# Mutating an antibody Fv against a polymerase beta nucleotidyltransferase domain

The target was a polymerase beta nucleotidyltransferase domain-containing protein from the Microgenomates group.

Target sequence: MSPHLQSEVTSITRQLISKYRPVKIILFGSGARNDPHANDLDFLIIKNDVPNRSLDRMRQVRSLVQKKAAADFLIMTEFELQERISLQDPFALQITQHGQLLYG

Starting Fv, numbered sequentially along each chain: VH: EVQLVQSGAEVKKPGESLKISCQAFGYSFLQYAIEWIRQMPGQGLEWIGLILPLVEIPNYNENFKGQATLSADKSSSTAYLQWSSLKASDTAMYFCARSENSVYLPHVFDYWGQGTMVTVSS VL: DVVMTQTPLSLPVTPGEPASISCTSGQSLLHSDGNTYLHWYLQKPGQSPKLLIYKVSNRASGVPDRFSGSGSGTDFTLKISRVEAEDVGVYFCSQSLQNSPTFGQGTKLEIK

In silico complex, binder last:
């Protein structure tokens, strides 16, 4: 991961903590693997008091965060994450096993 | 080979400050947490807190907020524990440890530094 | 905070015999994700602690299979099927269910 992307992870994480106040922040994908070819950032954000529609959640986060690199945000409640893990969802398992917990 | 190398033993007087270093070798420093644990003489282990080197964000045991300060230097792969206004009761062996900081394995200390003995006496 | 209680605190054993250490937590260590966050460390004389078992029963890399862990909820056990001289030291259980991990007070295993 380039110094620019490292700085972006720090900046985005600090903004989320102060402005969005999530339960957890997890970095996943190529950025979490420290891939030298990583060009974008993937965040899983756990927060309970959120709109029902995923697109509305993404809009809230994007409105709060200033960023200079490509970043994707996925927002789940604690219950939604627990439910996916209990169902052995490969995506949820990969994020929780191989993602990097940045906050929570 | 994964290794954490700590700075040497220190003898301090009450009221003095402390700074211990923990240099990491043999792994990607930014992919793991560095956590700090102390062992009082003849007693068990106390968790002090952790630092996430990638984001440079510390988390503290509530009992040590205001006393302990945790930081990391990415360029030297080194984590630091600073302790303000030492008391005789802070006499302990101070360890750094690596943890895979994921939802699946929180606070599991797979590699430990050799320890830094800190003695606080008048 | 979660109180971790170990018994016995001192465990003299004869080489070749089995040993058992109990750890009790003040609250269930079962997380809503289905995992139980209970771990074991061994601190040999003059050394740093080393991870022995994580999440109740998973042996860390390089740990002999004579070490096994079991238990659930609040009650956990570390067993050594045949104690060897190299097993002497202090054994600690630890919980990591909450953001502030805590440790048992330690069990000193000695050869009698």
């Amino acid at each position: 991961m380039s110094p620019h992307l490292q700085s972006e992870v720090t900046s985005i994480t600090r903004q989320l903590i102060s402005k969005y106040r999530p339960v957890k922040i997890i970095l996943f994908g190529s950025g979490a693997r420290n891939d030298p070819h990583a060009n974008d950032l993937d965040f899983l954000i756990i927060k309970n008091d959120v709109p029902n529609r995923s697109l509305d959640r993404m809009r809230q986060v994007r409105s709060l965060v200033q960023k200079k690199a490509a970043a994707d945000f996925l927002i789940m409640t604690e219950f939604e994450l627990q439910e996916r893990i209990s169902l052995q969802d490969p995506f949820a398992l990969q994020i929780t096993q191989h993602g990097q917990l940045l906050y929570g | 080979e994964v290794q954490l190398v700590q700075s040497g033993a220190e003898v301090k007087k009450p009221g003095e400050s402390l700074k211990i270093s923990c240099q990491a070798f043999g792994y990607s420093f930014l992919q793991y947490a560095i956590e700090w644990i102390r062992q009082m003489p003849g007693q068990g282990l106390e968790w002090i807190g952790l630092i996430l080197p990638l984001v440079e964000i510390p988390n503290y045991n509530e009992n040590f907020k205001g006393q302990a300060t945790l930081s990391a230097d990415k360029s030297s792969s080194t984590a630091y524990l600073q302790w303000s206004s030492l008391k005789a009761s802070d006499t302990a062996m101070y360890f750094c440890a690596r943890s895979e900081n994921s939802v699946y394995l929180p606070h599991v200390f797979d590699y430990w530094g050799q320890g830094t003995m800190v003695t606080v006496s008048s | 905070d979660v109180v971790m209680t170990q018994t016995p605190l001192s465990l003299p054993v004869t080489p070749g015999e089995p040993a058992s250490i109990s750890c009790t937590s003040g609250q269930s260590l079962l997380h809503s994700d289905g995992n139980t966050y209970l771990h074991w460390y061994l601190q040999k004389p003059g050394q740093s602690p080393k991870l022995l078992i994580y999440k109740v029963s998973n042996r860390a890399s390089g740990v002999p299979d004579r070490f096994s862990g079991s238990g659930s909820g609040t009650d956990f056990t570390l067993k050594i099927s045949r104690v060897e001289a190299e097993d002497v030291g202090v054994y600690f259980c630890s919980q990591s269910l909450q953001n502030s991990p805590t440790f048992g007070q330690g069990t000193k295993l000695e050869i009698k």

All structures and binding outcomes here were estimated by computation, and none was measured.

## VH N101D + VL S32N

Upon VH N101D + VL S32N, the complex was predicted to form far less readily. VH N101, in CDR-H3, had hydrogen-bonded to the backbone of target L101, and VL S32, in CDR-L1, to target Q82. The mutant had no reliable pose. Aspartate lacks asparagine's donor group, which may have mattered.

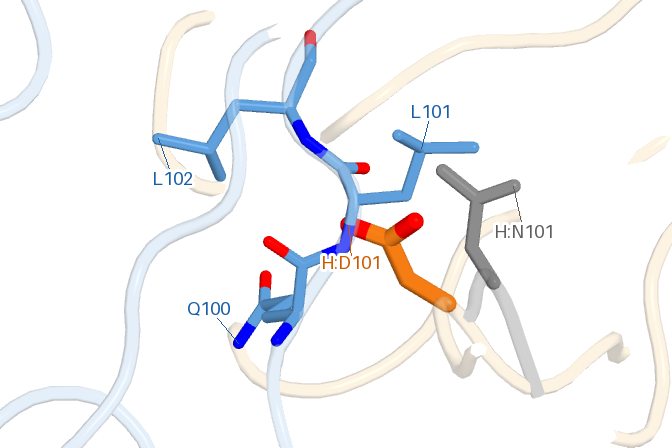
VH N101D laid onto the earlier pose beside target Q100, L101 and L102, with the old side chain gray, the new orange and the target blue. Each close-up shows one of several predicted models, with close polar atoms joined by dashes; only those that persist from model to model count as bonds in the text.

## VH S28D + N101K

VH S28D + N101K yielded a much looser predicted binder. VH D28, in CDR-H1, retained serine's hydrogen bond to target N34, while VH K101 bonded to target L101 backbone to backbone. However, the pose shifted, breaking the bonds from VH Q31 to target A32 and from VH E56 to target R14.

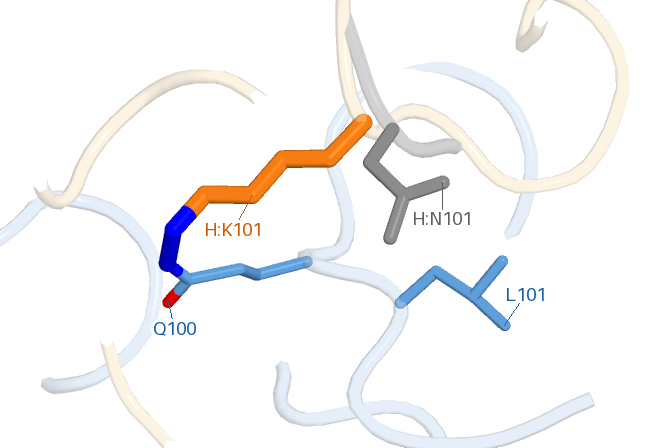
VH N101K beside target Q100 and L101.

## VH L30I + S102T

In silico, the affinity of VH L30I + S102T improved, making it the working design. VH I30 lay against target Q6, as leucine had. VH S102 had only grazed the target, whereas threonine packed against target Q97, and neighboring VH V103 gained a main-chain bond with target T96. The added methyl group may have helped seat CDR-H3.

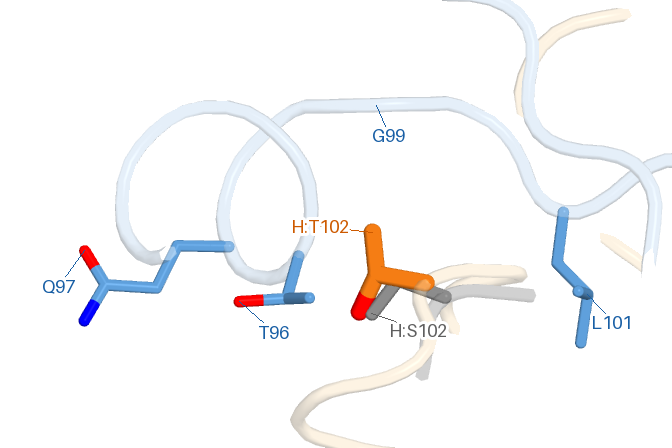
VH S102T with target T96, Q97, G99 and L101.

## VH L54G + I57F

Consider VH L54G + I57F, both in CDR-H2. The pair hurt predicted binding badly. VH L54 had covered Q6 and V9 on the target's first helix, which glycine could hardly do without a side chain. VH F57 reached target T10, T13 and L102, but the pose moved and VH S28, I30 and Q31 lost contacts.

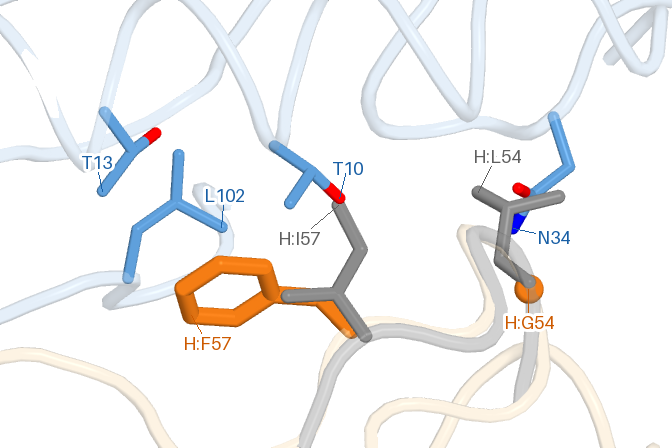
VH L54G + I57F near target T10, T13, N34 and L102, with the old binder laid onto the new pose.

## VH L52R + VL P101T

With VH L52R + VL P101T, the modelled complex formed more readily, and both mutations were kept. VH L52 had rested against L102 in a target strand. Arginine packed against target L101 and L102 and hydrogen-bonded to the L101 backbone, a dual role suited to its long aliphatic stem and polar tip. VL D33 also gained contact with target I85. Neither residue at VL 101 touched the target steadily, so arginine was the likelier contributor.

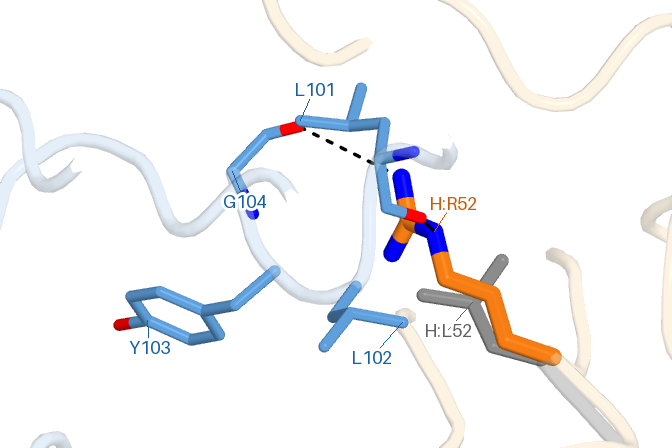
VH L52R beside target L101, L102, Y103 and G104.

## VH L54T + N101L

Applied to the working design, VH L54T + N101L gave a far looser binder in the prediction. No dependable pose emerged. Threonine may have been too short to replace leucine against target Q6 and V9, and leucine at VH 101 could not offer asparagine's side-chain hydrogen bond.

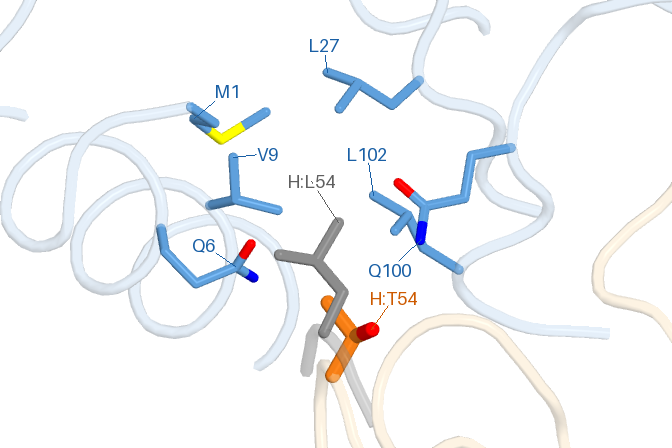
VH L54T with target M1, Q6, V9, L27, Q100 and L102.

## VH P58T + Y104L

The computed affinity of VH P58T + Y104L rose, and this mutant became the working design. VH L104 preserved tyrosine's main-chain bond with target T96 and its contact with Q97, while adding packing against I85 and T96. A compact aliphatic group probably fitted between these helical residues better than a ring.

VH 58 made no steady contact before or after. Elsewhere, VH I57 met target Y103 and VH T102 bonded to the target T96 backbone. VH N101 lost its bonds to target L101, so these appeared dispensable here.

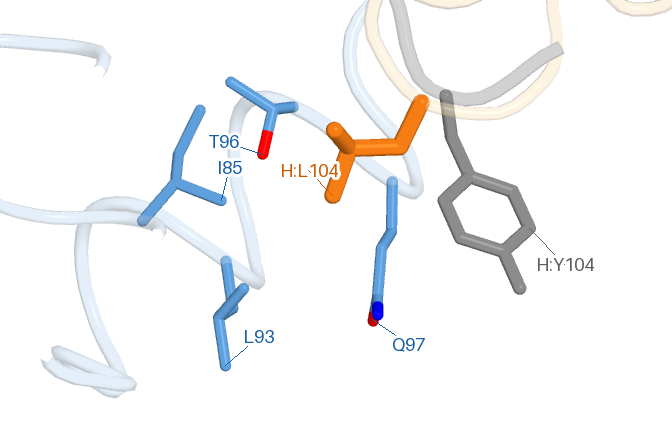
VH Y104L among target I85, L93, T96 and Q97.

## VH I30V + L54A

Take VH I30V + L54A. It weakened predicted binding. Both shortened side chains lost their packing against target Q6, and VH 54 and V55 both lost target V9. New backbone bonds appeared, including VH V30 to target Q100 and VH R52 to target G104, but apparently did not repay the lost coverage of the helix.

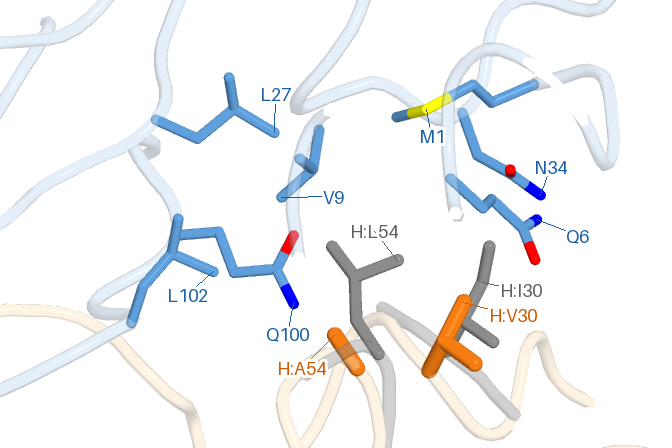
VH I30V + L54A with target Q6, V9, Q100 and nearby residues.

## VH V55G + L104N

After VH V55G + L104N, the complex was expected to form much less readily. VH V55 had bridged target V9 and L102, and VH L104 had lain against target I85. The Fv adopted a different pose, with VH G55 bonded to target D42 and VH N104 making no steady contact. Two nonpolar anchors had probably been removed at once.

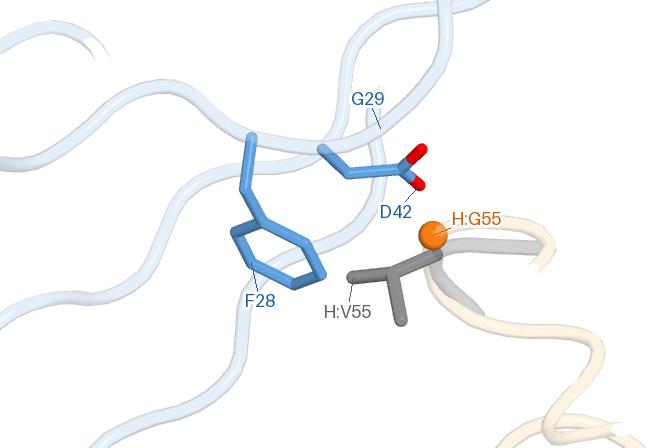
VH V55G near target F28, G29 and D42, with the old binder laid onto the new pose.

## VH S28H + V55Q

VH S28H + V55Q produced a far weaker predicted binder. No pose could be assigned with confidence. Histidine replaced the small serine bonded to target N34, and glutamine brought a longer, polar group to valine's site between target V9 and L102. Either could have disturbed the fit.

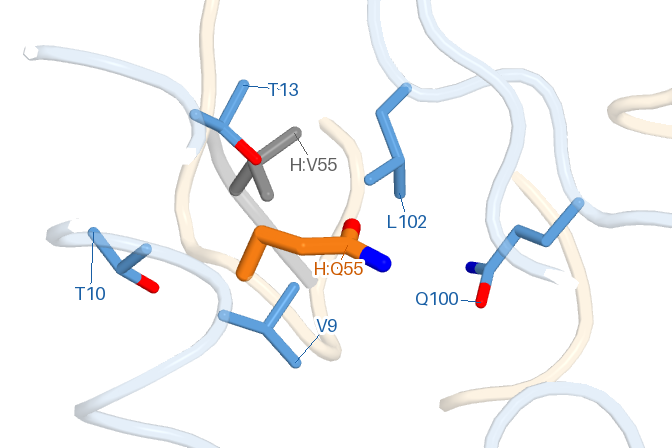
VH V55Q with target V9, T10, T13, Q100 and L102.

## VH Q31K + N101M

In silico, the affinity of VH Q31K + N101M declined sharply. VH K31 still touched target N34 but lacked glutamine's bonds to the backbone of target A32 and R33, suggesting that the amide mattered. VH M101 gained a main-chain bond with target L101, and VH I57 traded target Y103 for R14 and I17. VH S28 lost its bond to target N34.

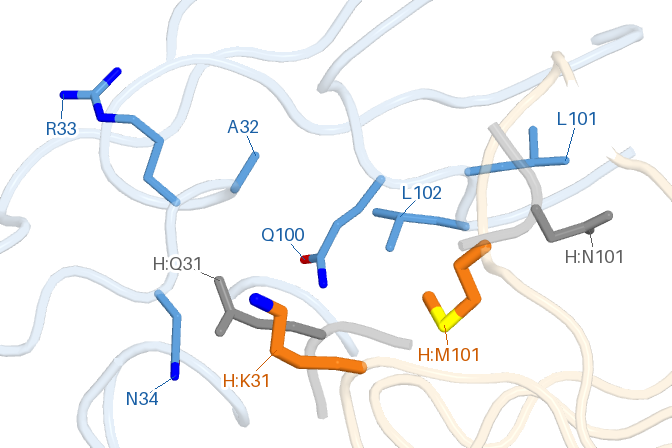
VH Q31K + N101M with target A32, R33, N34, Q100, L101 and L102.

## VH R52L + L104R

Now consider VH R52L + L104R. It greatly impaired predicted binding. The mutant had no trustworthy pose. Leucine at VH 52 gave up arginine's hydrogen bond but had supported a pose earlier, so suspicion fell more on the bulky, charged VH R104 beside target I85.

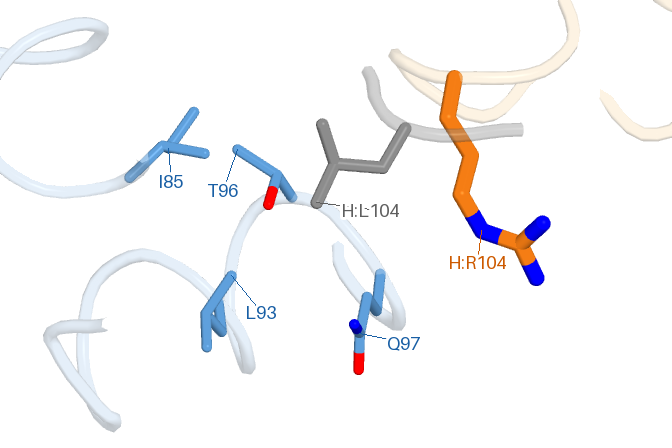
VH L104R among target I85, L93, T96 and Q97.

## VH V55W + V103P

Upon VH V55W + V103P, predicted complex formation fell steeply. Again, the pose was uncertain. Tryptophan may have crowded valine's site by target V9 and L102. VH V103 had packed against target I26 and T96 and bonded to T96 through its main chain, which proline would constrain and deprive of an NH donor.

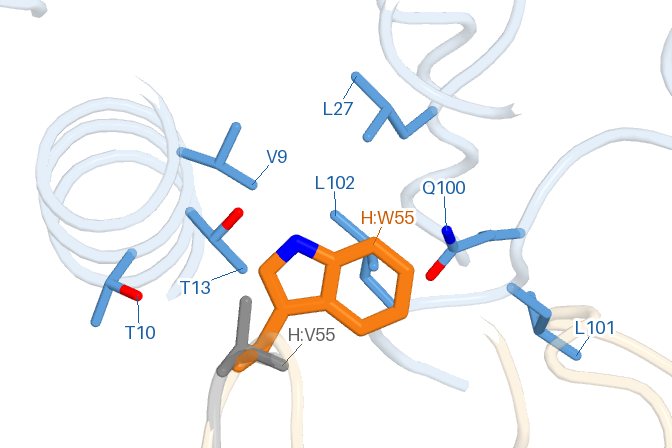
VH V55W laid onto the earlier pose near target V9, T10, T13, L102 and their neighbors.

## VH I30N + R52V

VH I30N + R52V made the modelled binder much looser. VH N30 replaced packing against target Q6 with hydrogen bonds to Q6 and Q100. VH V52 still touched target L102 but no longer engaged L101, probably lacking both reach and a polar tip. VL H31 and D33 also lost hold of target Q82 and I85.

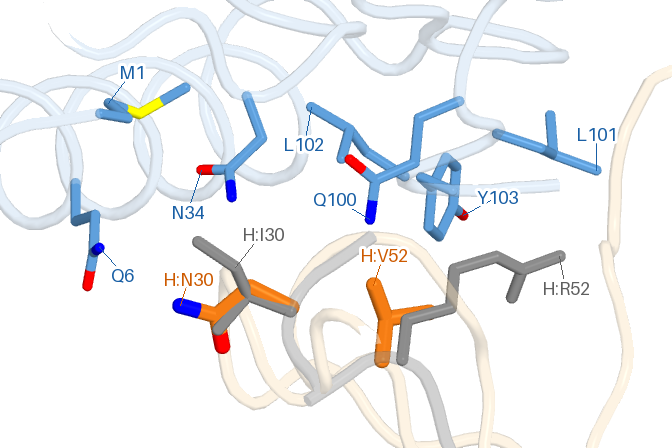
VH I30N + R52V with target Q6, Q100, L101, L102 and nearby residues.

## VH R52H + V103I

The computed affinity of VH R52H + V103I fell below that of the working design. VH I103 reproduced valine's contacts with target I26 and T96. VH H52 kept target L102 and bonded to Q100 but lost L101, making the exchange of arginine the more plausible cause.

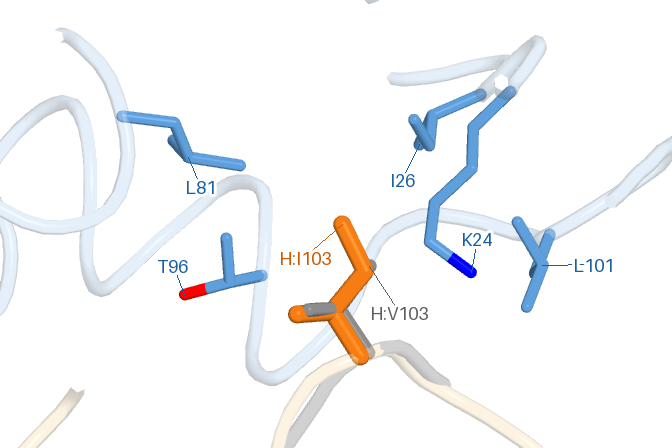
VH V103I with target K24, I26, L81, T96 and L101.

## VH I30E + L54E

Turn to VH I30E + L54E. It hurt predicted binding severely. VH E30 only brushed target Q6, while VH E54 kept Q6 and bonded to Q100 but lost V9. The pose shifted, and although CDR-H2 gained backbone bonds, VH S28 and Q31 lost their bonds to target A32 through N34. Carboxylates seemed poor substitutes for aliphatic packing here.

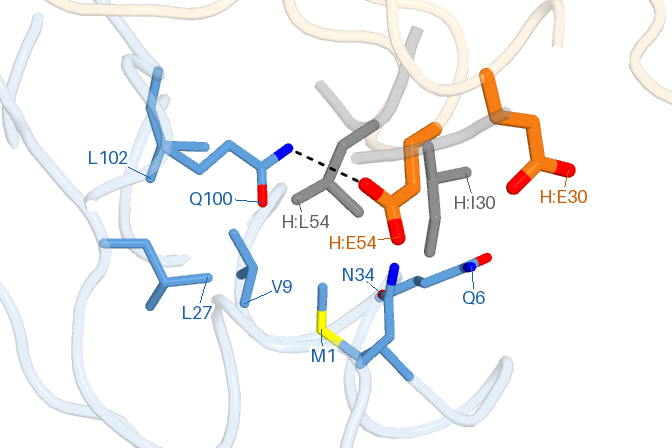
VH I30E + L54E with target Q6, V9, N34, Q100 and nearby residues.

## What the target wanted from a binder

The best design carried VH L30I + L52R + P58T + S102T + Y104L and VL P101T. It had a confidently modelled interface and was predicted to bind far better than the start.

Its sequence: VH: EVQLVQSGAEVKKPGESLKISCQAFGYSFIQYAIEWIRQMPGQGLEWIGLIRPLVEITNYNENFKGQATLSADKSSSTAYLQWSSLKASDTAMYFCARSENTVLLPHVFDYWGQGTMVTVSS VL: DVVMTQTPLSLPVTPGEPASISCTSGQSLLHSDGNTYLHWYLQKPGQSPKLLIYKVSNRASGVPDRFSGSGSGTDFTLKISRVEAEDVGVYFCSQSLQNSTTFGQGTKLEIK

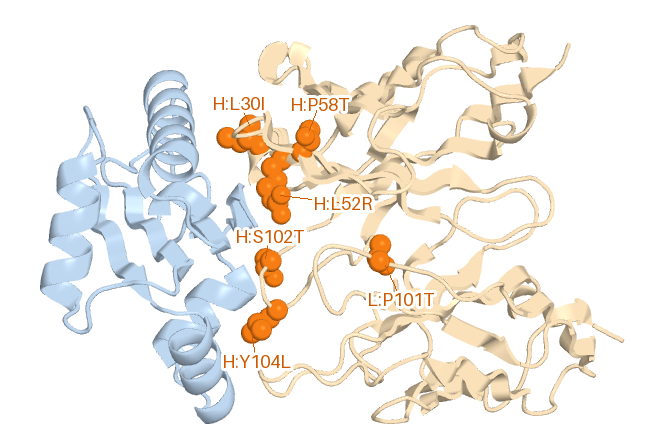
The whole final complex, with the target pale blue, the binder pale orange and side chains that differ from the start as orange spheres.

Because mutations came in pairs, each positional preference remained an inference. The predictions favored medium-sized aliphatic side chains over the target's first helix: VH I30 at Q6, VH L54 at Q6 and V9, and VH V55 between V9 and L102. Along target L101 and L102, they favored VH R52, which combined packing with a hydrogen bond.

In CDR-H3, they favored compact VH T102, V103 and L104, all bonded to the target T96 backbone and together covering target I26, I85 and Q97. Neutral polar groups suited the edges, with VH S28 and Q31 at target A32 through N34, and VL S32 at target Q82.

The predictions argued against shrinking VH 30, 54 or 55 or making them polar, and against tryptophan at VH 55, proline at VH 103, and asparagine or arginine at VH 104. Every mutant replacing VH N101 also fared much worse, although its few final contacts did not explain why. New hydrogen bonds did not rescue mutants that gave up nonpolar packing.